The starting design is a 119-residue nanobody (VHH) that sits against loops and nearby helices of a bacterial 2-dehydro-3-deoxy-6-phosphogalactonate aldolase. All structures and binding effects described here are computed, and none has been measured.

Target sequence: MTREIIAILRGLTTAEAEPVADALINAGITKIEVPLNSPDPFETIRRMIVHAGNRALIGAGTVLDPVQVGQLREIGAGMVVSPDCNPRVIAATKAAGMLSYPGVMTATEAFTALRNGADGLKFFPAFKLGLDGLSALKAVLPPEAATYAVGGVGPAEFGAWLKAGITGFGIGSALFKPGMSVPEIADRAAEMVAAWDAATG

Starting nanobody: EVQLLESGGGLVQPGGSLRLSCAASGRTLSDSFMAWFRQAPGKERELVSEITSDGSLYYADSVKGRFTISRDNSKNTLYLQMNSLKPEDTAVYYCNARIIERGGLYQYWGQGTLVTVSS

Predicted complex (target, then binder):
């Protein structure tokens, strides 16, 4: 069973690509994105894709421009995560055979994303939306719409958000910061997986 | 499980031709994105050509006009016809499939087939 945890590796260096990917995959986190405002991000992502093979879905975050979507297609990336809801990025992502996770906070943005083919809605920053905001939006969203909480939500909150109907989470600094050792990342990944399993079990 | 098996690689002289095949099993791939990537010695893996779910075609500039991607849905097989081969085309060629279902994406890679272009 795949856990709906997307690792957000902002600031990951190219040298860290393989060992960090292994730490996450071995812990059970198999959806990984590297934000494009990280060092040498296309090279980092390319190396991670080749290394991970069929073990993980690798993509990019902070994707703001359709040209970047084309670059991601060329290296074999599988998902595009964005902070905003840009229909041109969403459409380019779907045309390239990748999953699209645009950022939204309002009903207008959410329906715009869905109408353009988004595979999931990234509620960012999730702490500003809250559980009440999620419930209100889900009352009008299609029930099959996948929703992800990103920003200020950690393992202690997984249970409450899942009970409220969230599909999954994007996890950044609680899992990875520049300079963090691979053993520490592995420990944090195990904590996230344990919290997910406890909340879904 | 989807499995991809490449064949058709080998040793060929510059200017020659080869046809690569990628036989898919485990499901019909007529509605998928399928592609060829290659990795030359000492280089990173790169996209060579792709056929999208709706039949649109992509070619890298380095192969445009020389390579032709095609798909035979009745045989569940992807092809790459490679003409006017150059030493720079020497690489392991990998078949790739992307299957989108129920909001998820599954990506599969084959084991690769070696193409050597040498006099």
């Amino acid at each position: 069973m795949t856990r709906e945890i997307i690792a957000i590796l902002r600031g990951l260096t190219t040298a860290e690509a393989e060992p960090v990917a292994d730490a996450l995959i071995n812990a059970g986190i198999t959806k990984i994105e590297v934000p494009l405002n990280s060092p040498d991000p296309f090279e980092t992502i390319r190396r991670m894709i080749v290394h991970a093979g069929n073990r993980a879905l690798i993509g990019a975050g902070t994707v703001l421009d359709p040209v970047q979507v084309g670059q991601l297609r060329e290296i074999g990336a599988g998902m595009v995560v964005s902070p905003d809801c840009n229909p041109r990025v969403i459409a380019a992502t779907k045309a390239a055979g990748m999953l699209s996770y645009p950022g939204v906070m309002t009903a207008t943005e959410a329906f715009t994303a869905l109408r353009n083919g988004a595979d999931g809605l990234k509620f960012f920053p999730a702490f500003k939306l809250g559980l009440d905001g999620l419930s209100a939006l889900k009352a009008v969203l299609p029930p099959e719409a996948a929703t992800y909480a990103v920003g200020g939500v950690g393992p202690a909150e997984f249970g409450a958000w899942l009970k409220a109907g969230i599909t999954g989470f994007g996890i950044g600094s609680a899992l990875f910061k520049p300079g963090m050792s691979v053993p520490e990342i592995a420990d944090r990944a195990a904590e996230m997986v344990a919290a997910w399993d406890a909340a879904t079990g | 499980e989807v499995q991809l098996l490449e064949s058709g690689g080998g040793l060929v002289q510059p200017g020659g031709s080869l046809r690569l095949s990628c036989a898919a099993s485990g499901r019909t791939l007529s509605d998928s994105f399928m592609a060829w990537f290659r990795q030359a010695p000492g280089k990173e893996r790169e996209l060579v050509s792709e056929i999208t779910s709706d039949g649109s075609l992509y070619y890298a500039d380095s192969v445009k006009g020389r390579f032709t991607i095609s798909r035979d849905n009745s045989k569940n097989t992807l092809y790459l016809q490679m003409n006017s081969l150059k030493p720079e085309d020497t690489a392991v060629y990998y078949c790739n499939a992307r299957i989108i279902e129920r909001g998820g994406l599954y990506q599969y890679w084959g084991q690769g087939t070696l193409v050597t272009v040498s006099s």

Numbering is sequential along each chain and follows no antibody scheme. In the binder's CDR3, Arg98 and Gln107 hydrogen-bond to the target backbone around Gly76, Ile100 rests on target Gly97, and Leu105 lies against target Leu57, Met98 and Leu99. Phe33 of CDR1 covers target Ala95 to Gly97, while Glu50 and Tyr58 of CDR2 meet target Arg73. Several framework residues also touch the target. Each variant makes one or two swaps in the template, meaning the best design so far.

The swap p.Gln107Arg in CDR3 is predicted to diminish binding. Glutamine hydrogen-bonds to the backbone of target Gly76, and a longer, charged side chain may fit that spot less well. The variant has no reliable pose to confirm this, and the template is unchanged.

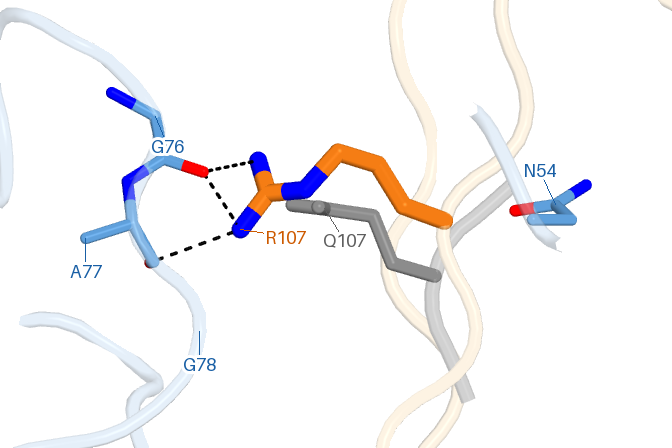
The p.Gln107Arg site, with the old side chain in gray, the new one in orange, and target Asn54, Gly76, Ala77 and Gly78 in blue. These views use one predicted model apiece and draw its polar contacts as dashes; the discussion ignores those that don't recur across predictions.

With p.Gln107Thr at the same position, predicted binding is much weaker. Threonine can form hydrogen bonds, but it is short and branched and may not reach target Gly76 as glutamine does. The binder's placement is uncertain here too, and Gln107 stays.

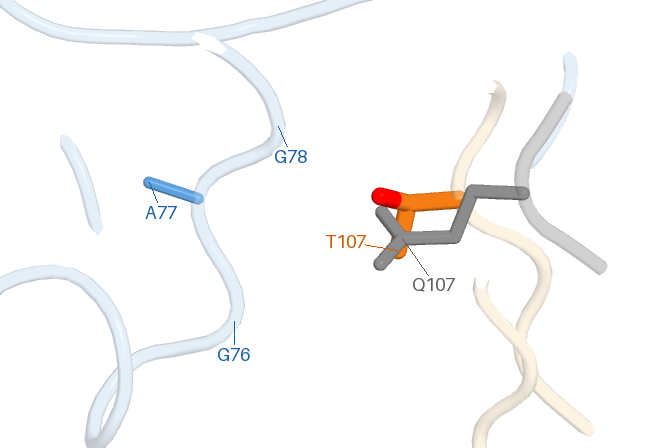
The p.Gln107Thr swap beside target Gly76, Ala77 and Gly78.

Elsewhere in CDR3, p.Arg98Thr is predicted to destabilize the complex greatly. Arginine hydrogen-bonds to the backbone of target Gly76, Ala77 and Ala96, bridging two loops. No dependable pose emerges for the variant, but threonine presumably lacks the length and the donor groups to span that gap.

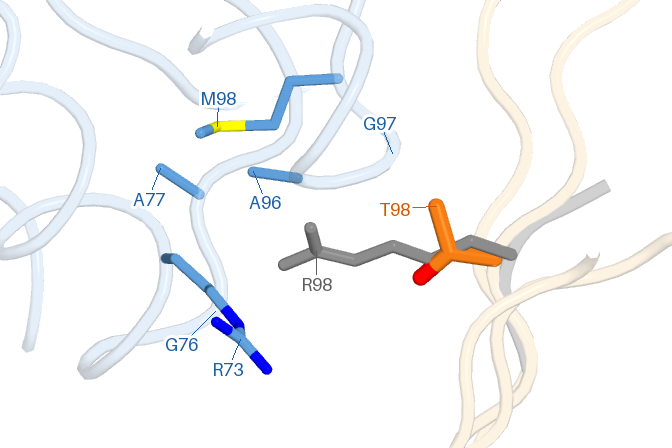
The p.Arg98Thr variant laid onto the template's pose, near target Gly76, Ala77, Ala96 and Gly97.

Together, p.Glu50Asp in CDR2 and p.Gly103Arg in CDR3 are predicted to boost binding. The shorter acid keeps the salt bridge to target Arg73. Where glycine only grazed the surface, Arg103 forms a salt bridge with target Glu4, makes a backbone hydrogen bond to target Lys31 and rests on target Thr167. Binder Tyr58 gains a hydrogen bond to target Glu74, although binder Phe33, Phe37 and Arg45 lose some packing. The new charge pair is a plausible source of the gain, but neither swap is tested alone. Both enter the template.

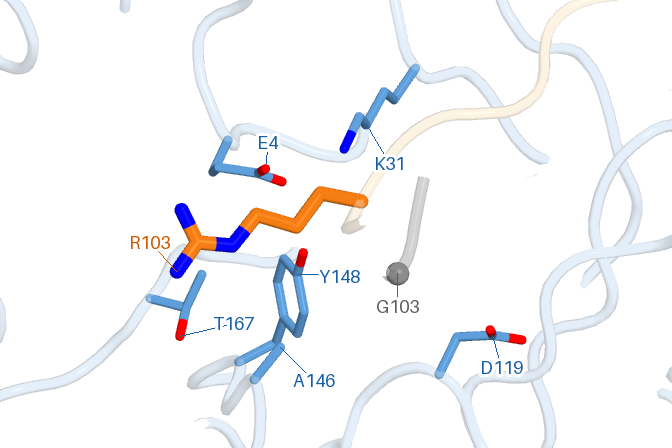
The p.Gly103Arg swap among target Glu4, Lys31, Tyr148 and Thr167.

On this template, p.Arg98Phe is predicted to diminish binding sharply. The arginine now bonds to the backbone of target Gly76, Ala77 and Gly97, which a phenyl ring cannot do. The variant cannot be placed with confidence, but the result suggests that bulk is no substitute for hydrogen-bond donors.

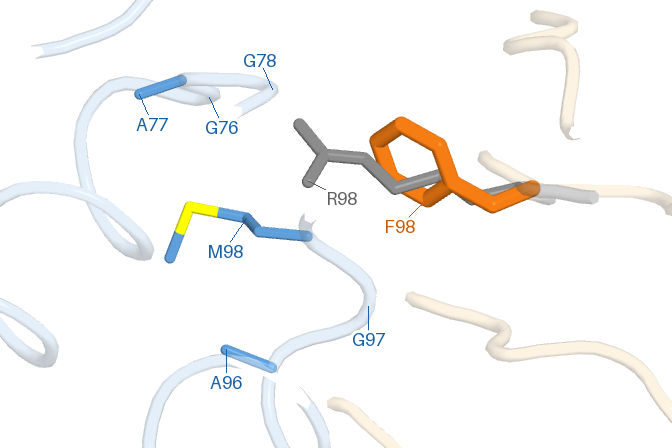
The p.Arg98Phe variant overlaid on the template's pose, with target Gly76 to Gly78 and Ala96 to Met98.

Predicted binding is far weaker with the CDR3 pair p.Arg102Tyr and p.Arg103Phe. Binder Arg102 has no lasting target contact, whereas Arg103 pairs with target Glu4, so losing that charge is the likelier cause. The paired swaps and an unresolved pose leave this open. Both arginines stay.

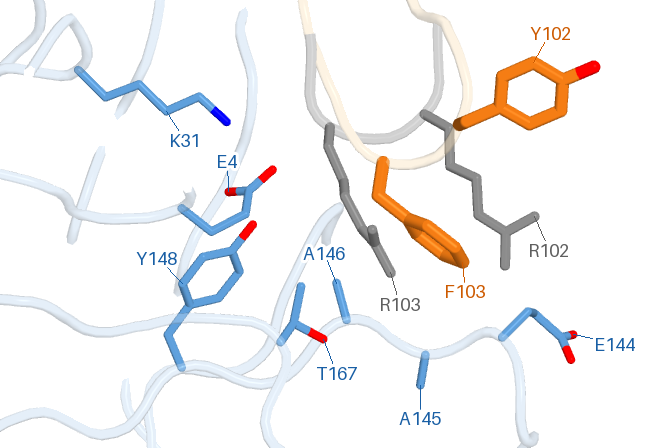
The p.Arg102Tyr and p.Arg103Phe swaps with target Glu4, Lys31, Ala146, Tyr148 and Thr167.

Combining p.Arg98Tyr with p.Ile100Tyr is predicted to destabilize the complex severely. The variant replaces both the arginine that grips the target backbone and the isoleucine lying on target Leu99, and it yields no trustworthy pose. A tyrosine hydroxyl probably cannot reproduce arginine's spread of hydrogen bonds.

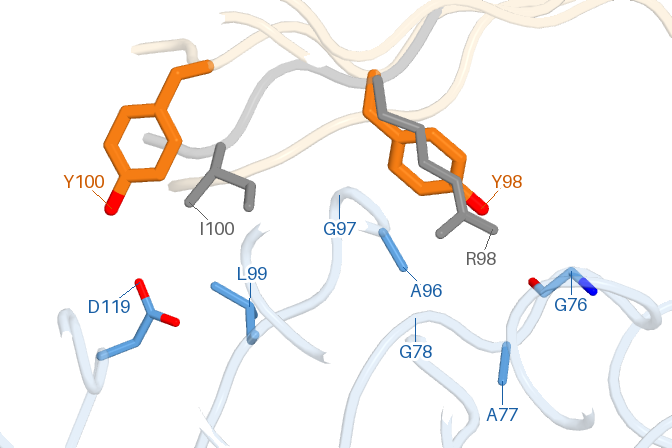
The p.Arg98Tyr and p.Ile100Tyr variant laid onto the template's pose, near target Gly76, Gly97, Leu99 and Asp119.

Alone, p.Ile100Tyr is predicted to diminish binding, though less than the pair does. Tyrosine keeps the contact with target Leu99 and adds a hydrogen bond to target Asp119. Some framework packing returns, while binder Arg103 leaves target Thr167. These contacts do not readily explain the decline, and they show that an added hydrogen bond need not improve a design. Ile100 stays.

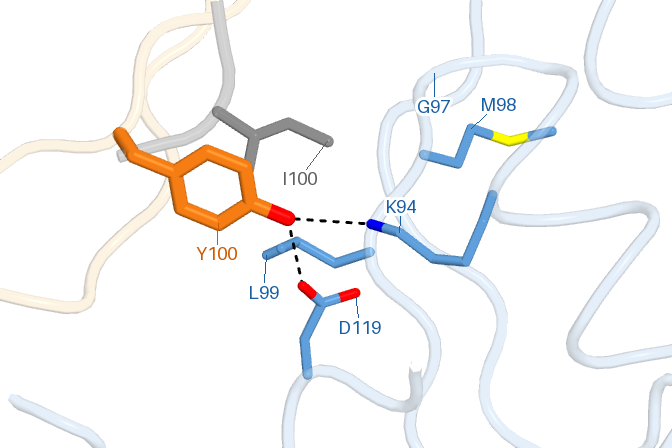
The p.Ile100Tyr swap beside target Lys94, Leu99 and Asp119.

The variant with p.Phe33Leu in CDR1 and p.Tyr58Gly in CDR2 has much weaker predicted binding. In the template, Phe33 covers target Ala96 and Gly97, and Tyr58 lies on target Arg73 while bonding to target Glu74. Removing both rings probably costs contact surface, though the new pose is too uncertain to show it.

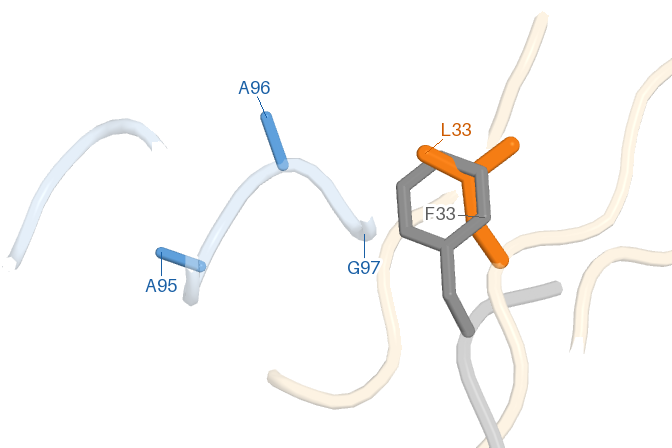
The p.Phe33Leu swap facing target Ala95, Ala96 and Gly97.

Pairing p.Phe33Trp in CDR1 with p.Gly104Glu in CDR3 is predicted to stabilize the complex. Tryptophan covers the same target Ala96 and Gly97 with a broader ring. Glu104, replacing a glycine that hardly met the target, lies against target Thr2 and forms a salt bridge with target Lys31, despite the like charge of target Glu4 nearby. Binder Arg103 trades target Thr167 for contact with target Asp119 and a hydrogen bond to target Tyr148, while binder Leu105 leaves target Leu99. Either swap could account for the gain, and both are carried forward.

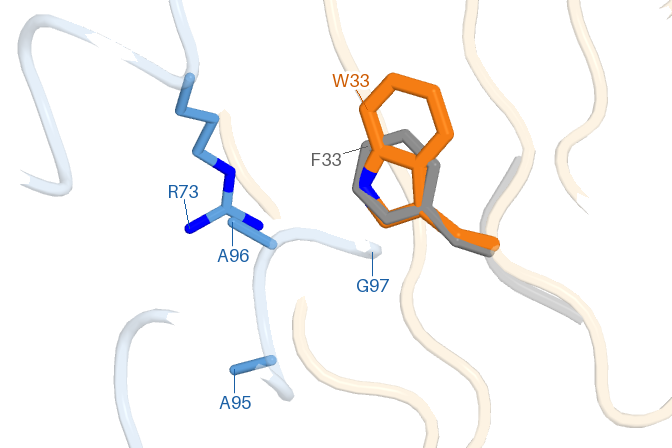
The p.Phe33Trp swap with target Arg73 and Ala95 to Gly97.

The CDR3 swaps p.Arg98Gln and p.Ile100Glu are predicted to diminish binding greatly. Glutamine has less reach and fewer donors than arginine for the target backbone, and glutamate puts a charge where isoleucine touched target Met98 and Leu99. Both could hurt, but there is no reliable pose to check. The template stands.

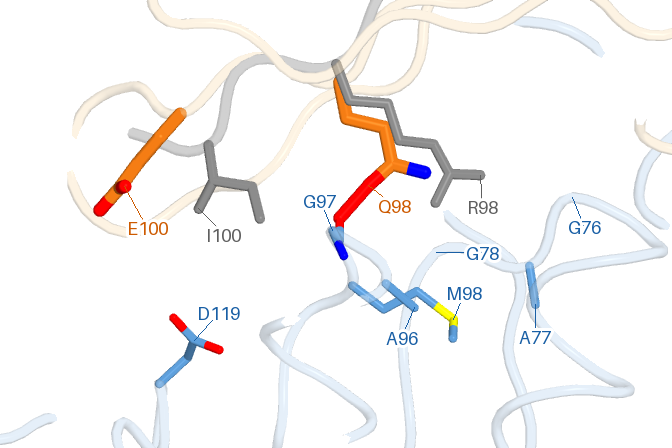
The p.Arg98Gln and p.Ile100Glu swaps near target Gly76, Ala77, Gly97, Met98 and Asp119.

In CDR2, p.Asp50Tyr with p.Tyr58Asp makes predicted binding weaker. Tyr50 leans on target Arg73 but cannot keep the salt bridge, and Asp58 makes no stable contact where tyrosine engaged target Arg73 and Glu74. The acid and the ring apparently cannot trade places, so neither swap is kept.

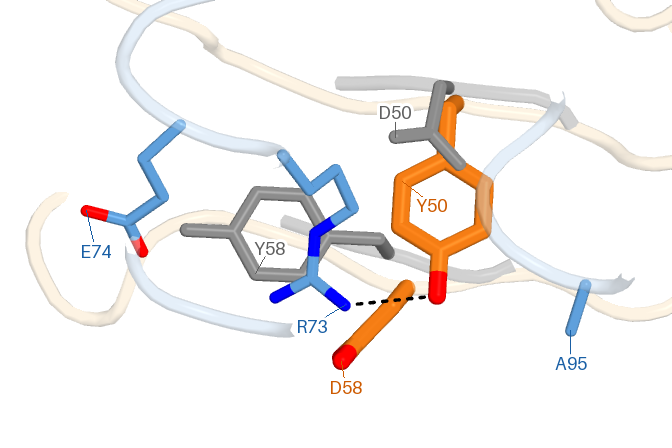
The p.Asp50Tyr and p.Tyr58Asp swaps around target Arg73, Glu74 and Ala95.

The single CDR2 swap p.Thr52Ser is predicted to boost binding. Threonine rests against target Ala95, and serine keeps that contact while adding a hydrogen bond to its backbone. Dropping the methyl group may free the hydroxyl to turn toward the target. Binder Tyr58 and Ile100 lose some packing, but Ser52 joins the template.

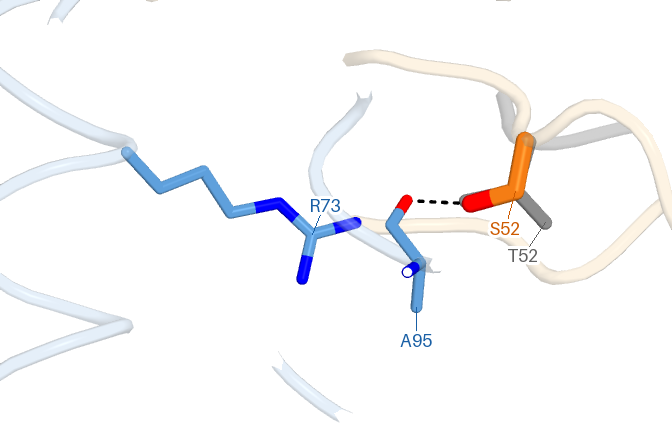
The p.Thr52Ser swap next to target Arg73 and Ala95.

With p.Trp33Ala in CDR1 and p.Gln107Asn in CDR3, predicted binding is far weaker. The template's tryptophan covers target Ala96 and Gly97 and bonds to the Ala96 backbone, whereas alanine scarcely reaches them. Binder Gln107 by now only brushes target Asn54, and asparagine makes no lasting contact. Binder Leu47 and Tyr58 also come away from target Arg73. The lost ring looks like the larger change, though it is not isolated.

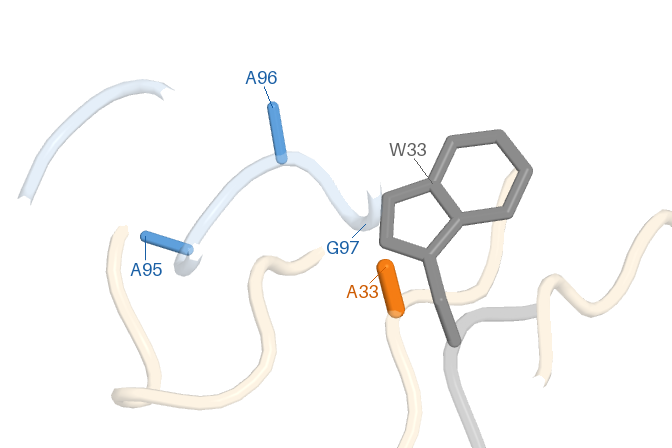
The p.Trp33Ala swap opposite target Ala95, Ala96 and Gly97.

Making p.Tyr58Lys in CDR2 alongside p.Ile100Leu in CDR3 is predicted to destabilize the complex greatly. Lysine still touches target Arg73, but it brings a like charge and lacks tyrosine's hydrogen bond to target Glu74. Leucine only skims target Leu99, where isoleucine sat snugly, and binder Arg103 loses its links to target Glu4 and Tyr148. Repulsion and poorer fit may both contribute.

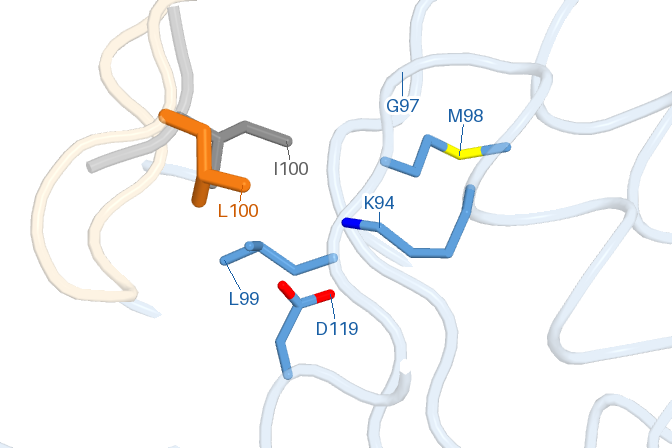
The p.Ile100Leu swap near target Lys94, Leu99 and Asp119.

The combination of p.Asp50Ser in CDR2 and p.Arg102Phe in CDR3 is predicted to diminish binding sharply. Serine gives up the salt bridge and hardly reaches target Arg73. Binder Arg102 only grazed target Met1, and phenylalanine finds no steady partner. The missing charge pair is therefore the more likely explanation, and the template keeps both of its residues.

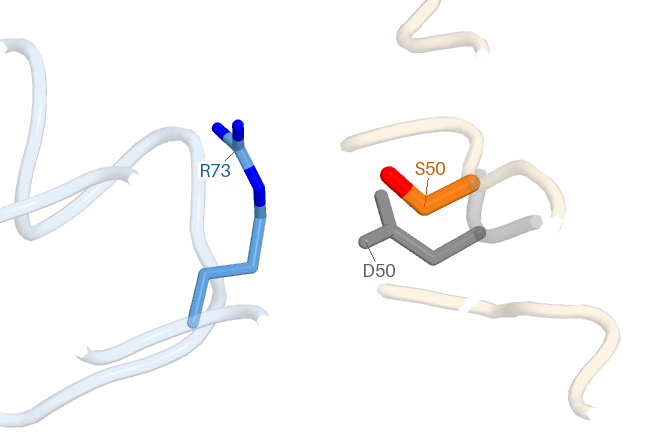
The p.Asp50Ser swap beside target Arg73.

Predicted binding is weaker when p.Trp33Ala accompanies p.Glu104Asp. Alanine again leaves target Ala96 and Gly97 largely uncovered. Asp104 preserves glutamate's hydrogen bond to target Thr2 and salt bridge to target Lys31, and it no longer sits close to target Glu4. This points to the missing ring as the cost, although the aspartate's own effect is unknown. Neither swap is kept.

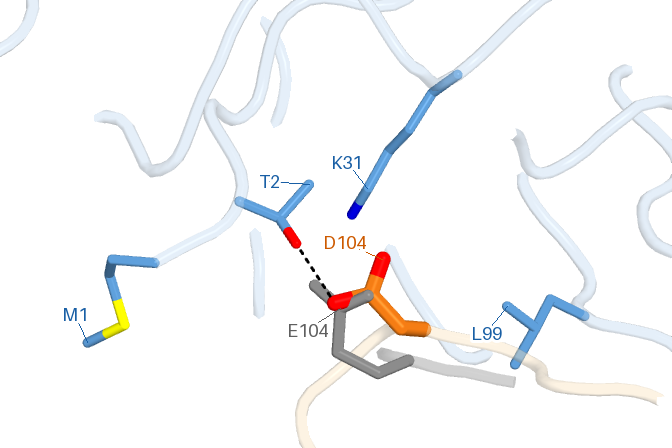
The p.Glu104Asp swap with target Met1, Thr2, Lys31 and Leu99.

The CDR2 pair p.Asp50Glu and p.Ser52Asn is predicted to destabilize the complex severely. The salt bridge to target Arg73 and the hydrogen bond to target Ala95 both survive, but Asn52 lacks serine's close packing. The hydrogen bond from binder Trp33 moves from target Ala96 to Ala95. Longer side chains may crowd this patch, though such modest contact changes do not explain so large a loss.

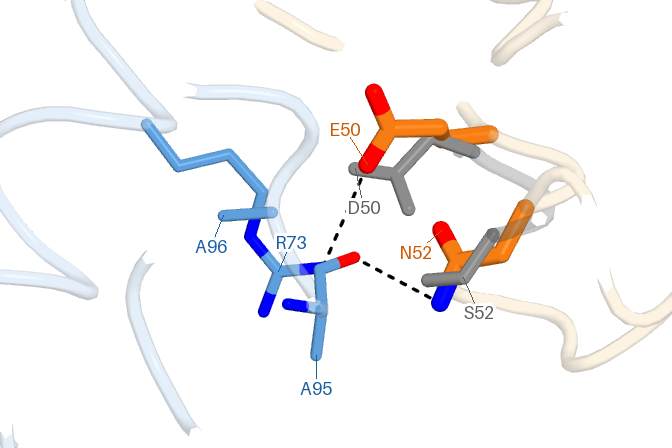
The p.Asp50Glu and p.Ser52Asn swaps near target Arg73, Ala95 and Ala96.

The best design overall carries p.Phe33Trp, p.Glu50Asp, p.Thr52Ser, p.Gly103Arg and p.Gly104Glu. Its predicted binding is far stronger than that of the starting nanobody, and its interface is modelled with confidence.

Final nanobody: EVQLLESGGGLVQPGGSLRLSCAASGRTLSDSWMAWFRQAPGKERELVSDISSDGSLYYADSVKGRFTISRDNSKNTLYLQMNSLKPEDTAVYYCNARIIERRELYQYWGQGTLVTVSS

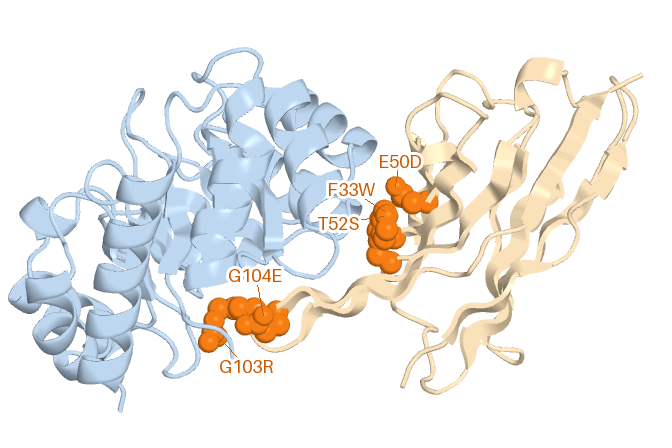
The whole final complex, with the target in pale blue, the binder in pale orange and the side chains that differ from the start as orange spheres.

Against this target, the predictions favor a binder that satisfies exposed backbone and pairs with the charges around it. Binder Arg98 bridges the target loops at Gly76 and Gly97, and every variant replacing it fares far worse. A broad aromatic at binder position 33 suits target Ala96 and Gly97, while a small hydroxyl at position 52 suits target Ala95. Ser52 is the only gain traced to a single swap.

Around target Arg73 and Glu74, the predictions favor an acid at binder position 50, aspartate in the best design, with tyrosine at 58. In CDR3 they favor Arg103 and Glu104 opposite target Glu4 and Lys31, isoleucine at 100 against target Leu99, and glutamine at 107. Binder Leu47 and Leu105 supply further packing, and binder Glu44 pairs with target Arg46, but these positions are never varied. The changes to avoid are replacing binder Arg98, stripping the rings from 33 or 58, removing the charge at 50 or 103, placing a positive charge beside target Arg73, and assuming that a similar side chain will fit equally well.